Interviewer: The target is an HTH lysR-type domain-containing protein from Bacteroidota, possibly just one domain of it.

Target sequence: MLVTLRQLQYVIAVAETGSFSKAADLCSAEQSTVSQQVKAMEDRLGKSLFDRSKQPIIATEEGIIVVRQAREIVEKVEDMLKPFKKNPGA

Starting nanobody, numbered sequentially: QVQLVESGGGLVQAGGSLRLSCAASRRTSDIGAVAWFRQAPGKEREFVAKILWFFGPTTYGDSVKGRFTISRDKGKNTVYLQMDSLKPEDTAVYYCAASPGALNEDGDDPDVYWGQGTQVTVSS

Predicted structure:
């Protein structure tokens, strides 16, 4: 697939925190991993999703659209899995 | 358009509690962070608390840490501010604010949606 669910989670976390470091903490990942995975997604899409020159980091026009859809996709996956989240190995 | 409606304000004696609610009128997929701010007469607006809508982590202003709790109910599109151990200096108009992305503690982002405010008065 062009993007992964993990990349969508990283994108949401960067948008909500305004920080790759804080997003990494939320996602239990290294900051370098989050930064690299978001960049890889941007390269595949051919568009920047975040304006990294800003502090806090903000989404671009394209990034706002992607973040909104990413929330819907990840929530749908979470809803699909919700009846099973107490199972071992989930 | 997201519309925010605050409720739960009122008059309470010092040491008492209140719970404020902030209900969003539309889809929460457009909401990344929600915060409470407050403003007393003659003072600058003060950050009270923030919650990240999708992930849930919270942040508090120093003056309310340990006494106030922010939470959210995704099913009701609502954010709550539980205010315990209230003091006269907590008297203010409390405003709910929402951002599609990050929400800074200064409250000056142009893309923030604001509620109309609810009065909290703490008598001594």
């Amino acid at each position: 697939m062009l993007v992964t669910l993990r990349q969508l989670q990283y994108v949401i976390a960067v948008a909500e925190t305004g920080s790759f470091s804080k997003a990494a903490d939320l996602c239990s990942a290294e900051q370098s991993t989050v930064s690299q995975q978001v960049k890889a997604m941007e390269d595949r899409l051919g568009k920047s999703l975040f304006d990294r020159s800003k502090q806090p980091i903000i989404a671009t026009e394209e990034g706002i659209i992607v973040v909104r859809q990413a929330r819907e996709i990840v929530e749908k996956v979470e809803d699909m899995l919700k009846p099973f989240k107490k199972n071992p190995g989930a | 358009q997201v519309q925010l409606v605050e409720s739960g304000g009122g008059l309470v004696q010092a040491g008492g509690s209140l719970r404020l609610s902030c209900a969003a009128s539309r889809r929460t997929s457009d909401i990344g962070a929600v915060a409470w701010f407050r403003q007393a007469p003659g003072k600058e607006r003060e950050f009270v608390a923030k919650i990240l809508w999708f992930f849930g982590p919270t942040t508090y202003g120093d003056s309310v840490k340990g006494r106030f709790t922010i939470s959210r109910d995704k099913g009701k599109n609502t954010v709550y501010l539980q205010m315990d151990s209230l003091k006269p200096e907590d008297t203010a108009v409390y405003y709910c604010a929402a951002s599609p992305g990050a929400l800074n503690e200064d409250g000056d982002d142009p893309d923030v949606y604001w509620g109309q405010g609810t009065q909290v008065t703490v008598s001594s």

Designer: All the structures and binding outcomes here are predictions from modeled complexes, not measurements.

Interviewer: The first trial is N104->G in the binder's CDR3, where the asparagine has no lasting target contact. Is it likely to make the binder stickier?

Designer: No, likely unchanged. Glycine makes no lasting contact either, so this side chain seems dispensable. The starting design remains the running best.

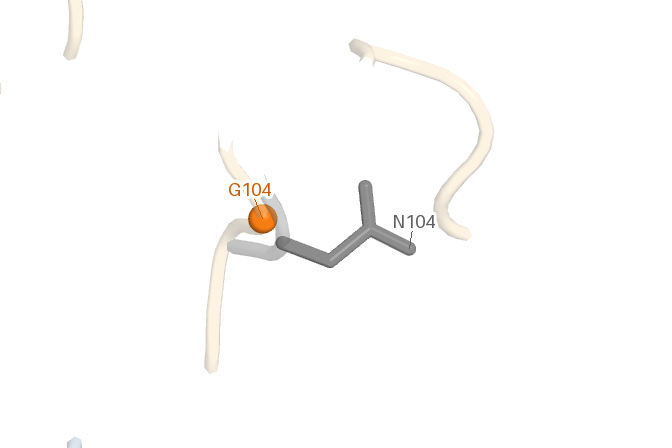
N104->G, with no target residue near enough to draw; close-ups show the old side chain in gray, the new in orange and target residues in blue. These views use one predicted model apiece and draw its polar contacts as dashes; only those that persist from model to model count as bonds in the text.

Interviewer: In CDR1, G32 grazes the target's E16 and R71. Does G32->Q hurt or help binding?

Designer: It hurts badly, by prediction. The binder no longer has a convincing placement on the target. Glutamine may be too long for this spot, and glycine stays.

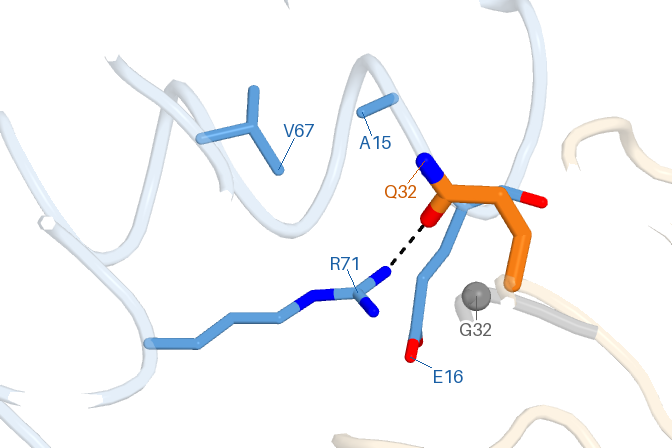
G32->Q with target A15, E16, V67 and R71.

Interviewer: S29, also in CDR1, rests against target E72 and hydrogen-bonds to it, with a backbone hydrogen bond to R71. Verdict on S29->T?

Designer: Neutral in the model, so serine stays. Threonine keeps the backbone bond and lies against R71 and E72, but lacks the bond to E72. The added packing may offset that loss.

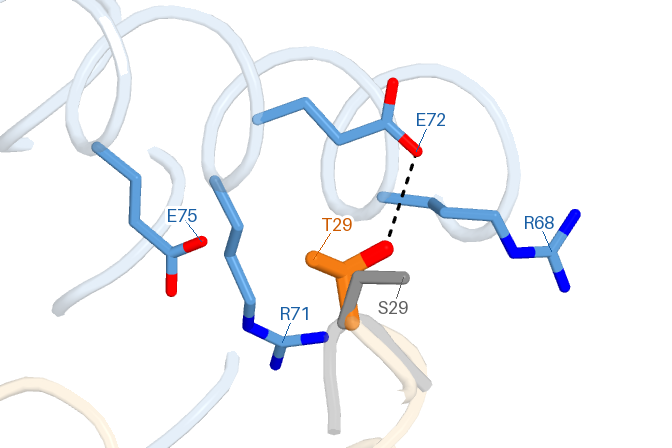
S29->T with target R68, R71, E72 and E75.

Interviewer: P57 in CDR2 leans on target L26, and A102 in CDR3 makes a backbone-to-backbone hydrogen bond with target A15. What is the net effect of P57->V with A102->P?

Designer: A predicted net gain, and the pair becomes the running best. V57 still meets L26. P102 gives up the hydrogen bond and settles against G18 and P56 in the target's loops. Its ring may suit that surface and steady CDR3, but I can't divide the credit between the mutations.

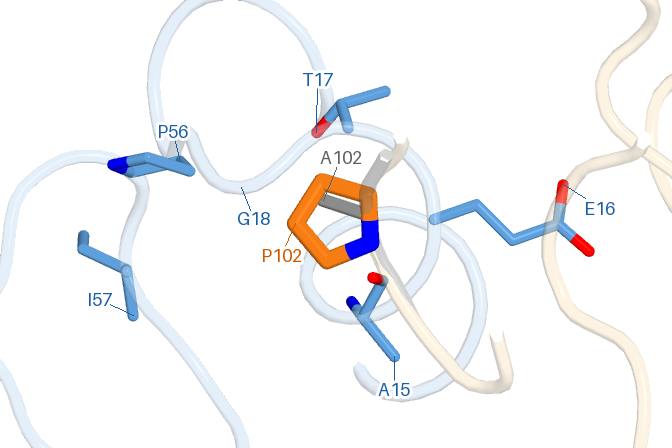
A102->P with target A15, E16, T17, G18, P56 and I57.

Interviewer: I31 in CDR1 brushes target E16 and R71, while L52 in CDR2 packs against E16. What's the effect of I31->H with L52->Y?

Designer: Negative, as modeled, and neither is kept. H31 makes a backbone hydrogen bond to R71, and Y52 reaches T17 as well as E16. Those added contacts don't explain the decline, and either mutation could be responsible.

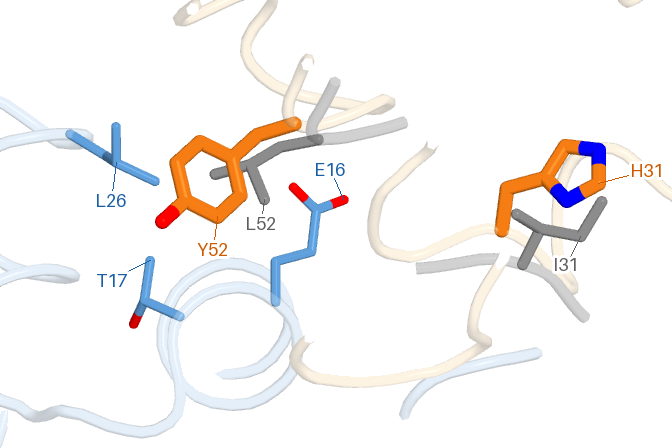
L52->Y and I31->H with target E16, T17 and L26.

Interviewer: G32 skims target E16 and R71, and G101 in CDR3 skims A15 and E16. Is G32->W with G101->Y likely to make the binder stickier?

Designer: No, likely less sticky, so both glycines stay. W32 covers target A15, E16, I64, V67 and R71, and Y101 meets I58. The binder's T28 gains a backbone bond to R71, and P102 reaches T17. But S29 loses its grip on E72, and the binder's F55 leaves C27. The large rings may shift the loops at the expense of existing contacts.

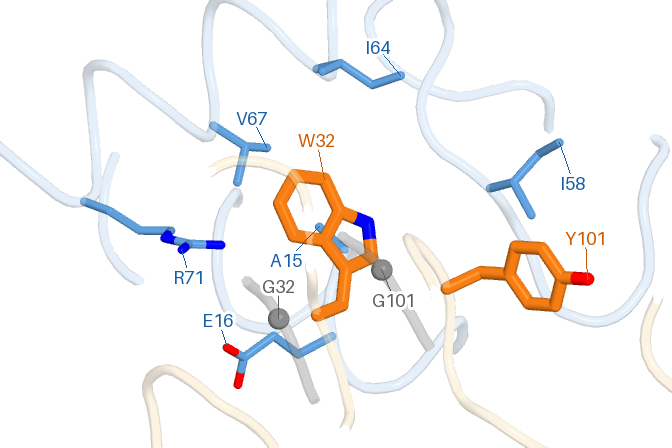
G32->W and G101->Y with target A15, E16, I58, I64, V67 and R71.

Interviewer: D30 in CDR1 forms a salt bridge with target R68. Does D30->L hurt or help?

Designer: Neither, in the prediction, and aspartate is retained. Leucine packs against R68 instead. Arginine has a hydrocarbon stretch below its charged tip, so nonpolar contact may stand in for the salt bridge.

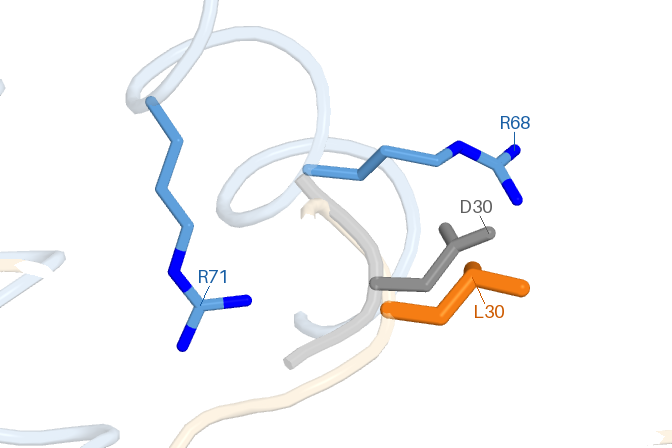
D30->L with target R68 and R71.

Interviewer: From that same salt bridge, and G32's light contact with target E16 and R71, what's the verdict on D30->E with G32->S?

Designer: Computed to be neutral, leaving the running best as it is. E30 only grazes R68 and R71, while S32 nestles against E16 and hydrogen-bonds to R71. A loss and a gain may cancel, or both may matter little. A small side chain does appear to fit at 32.

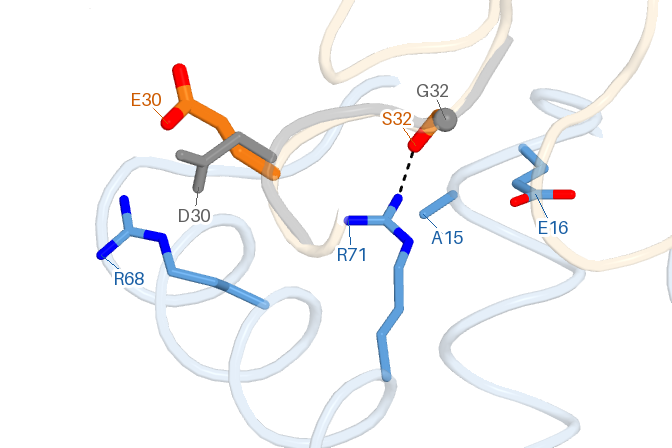
G32->S and D30->E with target A15, E16, R68 and R71.

Interviewer: G101 lies lightly against target A15 and E16. What is the net effect of G101->P?

Designer: A large predicted loss, so glycine stays. Proline presses on A15 and E16, but the binder's S29 loses its hydrogen bond to E72, and P102 comes off G18. The loop may need glycine's small size or backbone freedom, particularly with prolines already on both sides.

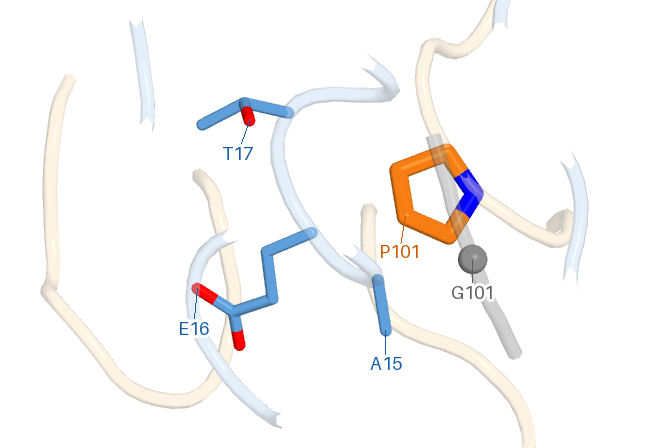
G101->P with target A15, E16 and T17.

Interviewer: L52 sits against target E16. What does L52->H do to binding?

Designer: Negative, and strongly so in the model. Histidine contacts E16 and T17, and the binder's P102 also picks up T17, so the contacts offer no clear explanation. A polar ring may be a poor replacement for a hydrophobic side chain here. Leucine stays.

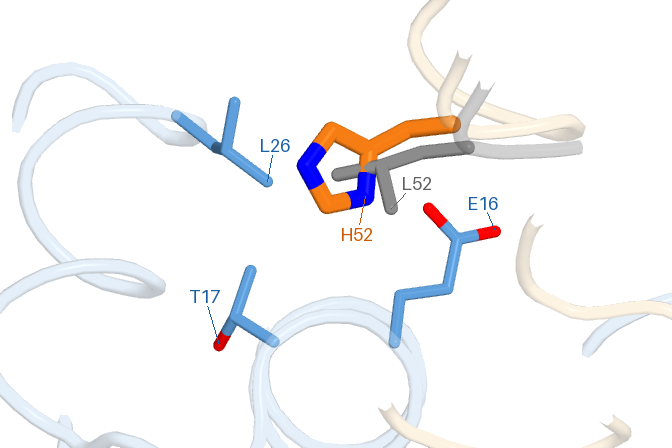
L52->H with target E16, T17 and L26.

Interviewer: In CDR3, P100 makes a backbone hydrogen bond to target R71, and G101 brushes A15 and E16. Is P100->L with G101->L likely to make the binder stickier?

Designer: No, likely far less sticky, and the pair is dropped. L100 has no persistent contact, and L101 only grazes A15, E16 and A59. The binder's S29 stops packing against E72, and F55 leaves C27. Another setback involving G101 makes that position suspect, though this trial can't separate the two.

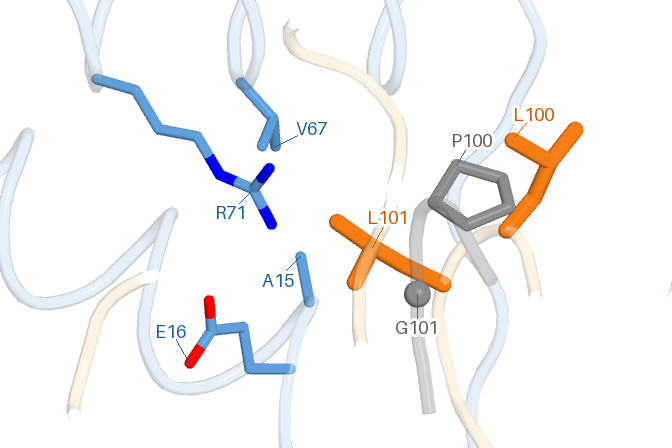
G101->L and P100->L with target A15, E16, V67 and R71.

Interviewer: In CDR2, L52 touches target E16, while F54 lies on I12 and V74 and hydrogen-bonds to E16 through its backbone. Does L52->F with F54->Y hurt or help?

Designer: Neither, by prediction, so they aren't carried forward. F52 still meets E16. Y54 preserves the old contacts, extends to E75 and E78, and hydrogen-bonds to E78. The binder's F55 and V57 gain contact with E16, but P102 leaves G18 and P56. Gains in CDR2 may be balanced by that loss in CDR3.

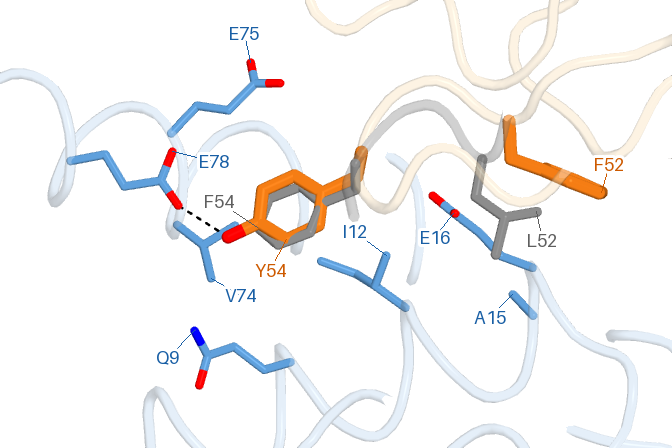
F54->Y and L52->F with target Q9, I12, A15, E16, V74, E75 and E78.

Interviewer: Take G32, just touching target E16 and R71, and F54, on I12 and V74 with its backbone bond to E16. Verdict on G32->E with F54->V?

Designer: Predicted to be severely detrimental, and both are discarded. No reliable binding arrangement emerges. Glutamate resembles the glutamine tried at 32 and brings a negative charge near E16, while valine may cover too little of the hydrophobic patch. Either could be enough.

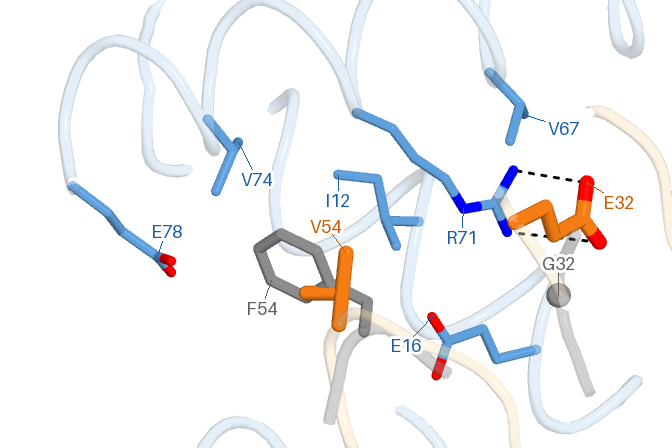
F54->V and G32->E with target I12, E16, V67, R71, V74 and E78.

Interviewer: S29 packs against target R68 and E72 and hydrogen-bonds to R71 and E72. P102 rests on G18 and P56. What is the net effect of S29->R with P102->Q?

Designer: A net loss in modeled binding, so neither is adopted. R29 keeps the backbone bond to R71 and touches E72, but loses the E72 bond and the R68 packing. Q102 retains G18 and P56 and hydrogen-bonds to the backbones of A15 and I57. The cost could come from another positive charge near the target's arginines, or from giving up proline's rigidity.

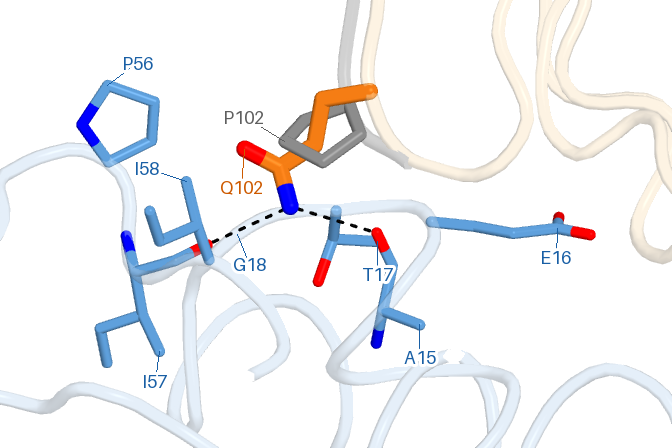
P102->Q with target A15, E16, T17, G18, P56, I57 and I58.

Interviewer: P100 has its backbone hydrogen bond to target R71. What's the effect of P100->L alone?

Designer: Positive, as computed, and it joins the running best. Leucine only brushes R71, and the binder's D30 gains packing against R68. That hardly explains the gain, though removing proline may let CDR3 settle differently. It also points to G101->L as the problem in the earlier pair.

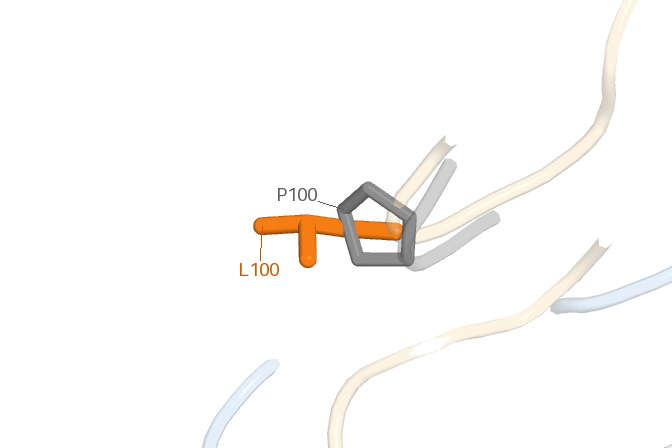
P100->L, with no target residue near enough to draw.

Interviewer: L52 still packs against target E16. Is L52->A likely to make the binder stickier?

Designer: No, likely much less sticky, so leucine remains. Alanine still touches E16, but the binder's I31 loses a backbone bond to R71, and F54 loses its packing on R71. Position 52 may brace its neighbors with hydrophobic bulk. That would fit phenylalanine being tolerated in a pair, while histidine fares poorly, as does the pair containing the more polar tyrosine.

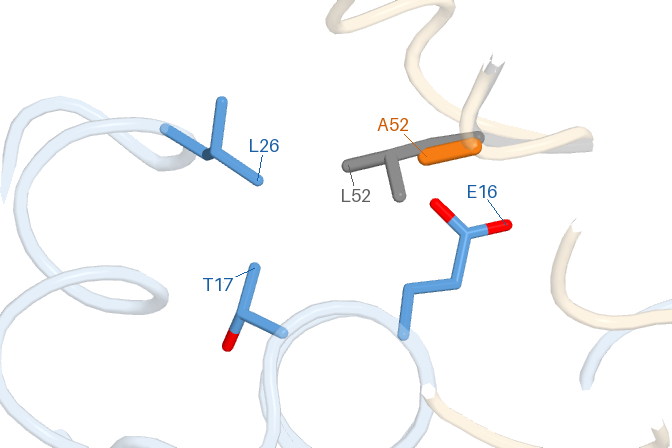
L52->A with target E16, T17 and L26.

Interviewer: D106 in CDR3 has no sustained target contact. Does D106->T hurt or help?

Designer: Neither, according to the model, and aspartate stays. Threonine doesn't engage the target either, which probably explains the indifference.

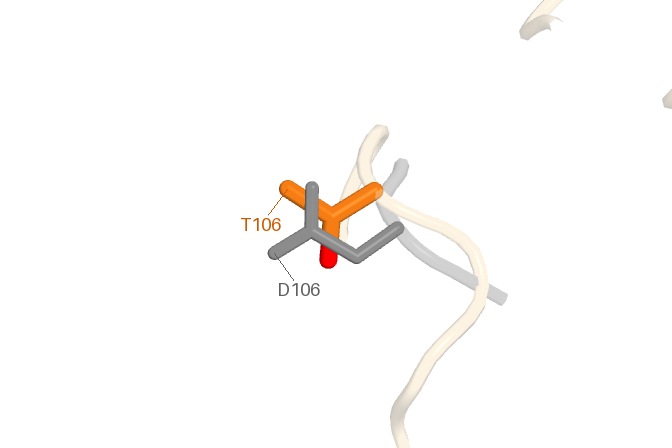
D106->T, with no target residue near enough to draw.

Interviewer: Which design is best overall?

Designer: The one carrying P57->V, P100->L and A102->P. It is predicted to bind far better than the start, with moderate confidence in its interface.

Its sequence: QVQLVESGGGLVQAGGSLRLSCAASRRTSDIGAVAWFRQAPGKEREFVAKILWFFGVTTYGDSVKGRFTISRDKGKNTVYLQMDSLKPEDTAVYYCAASLGPLNEDGDDPDVYWGQGTQVTVSS

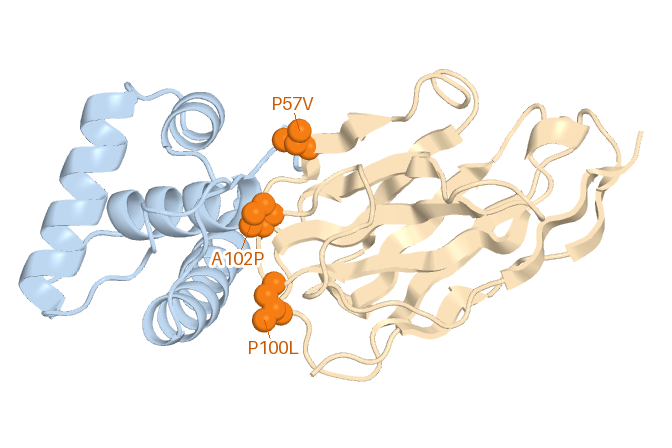
The whole final complex, with the target pale blue, the binder pale orange and side chains that differ from the start as orange spheres.

Interviewer: What does this target want from a binder?

Designer: The predictions favor a CDR2 with aromatic rings at 54 and 55. F54 covers the target's I12, R71 and V74, F55 covers I12, A13 and L26, and both make backbone hydrogen bonds to E16. F55 is never varied, so its case rests on contacts alone. Position 52 appears to need a sizable hydrophobic side chain, such as leucine.

In CDR1, the backbones of 29, 30 and 31 hold target R71. Serine or threonine suits 29, beside E72, while 30 accepts aspartate or leucine against R68. In CDR3, the models favor leucine at 100, glycine at 101 and, alongside V57 in CDR2, proline at 102 against target T17, G18 and P56. The mutations at 104 and 106 matter little.

The predictions argue against anything larger than serine at 32, replacing G101, or putting alanine or histidine at 52. They also warn against judging a mutation by its new contacts alone, since several variants touch more of the target and still fare worse.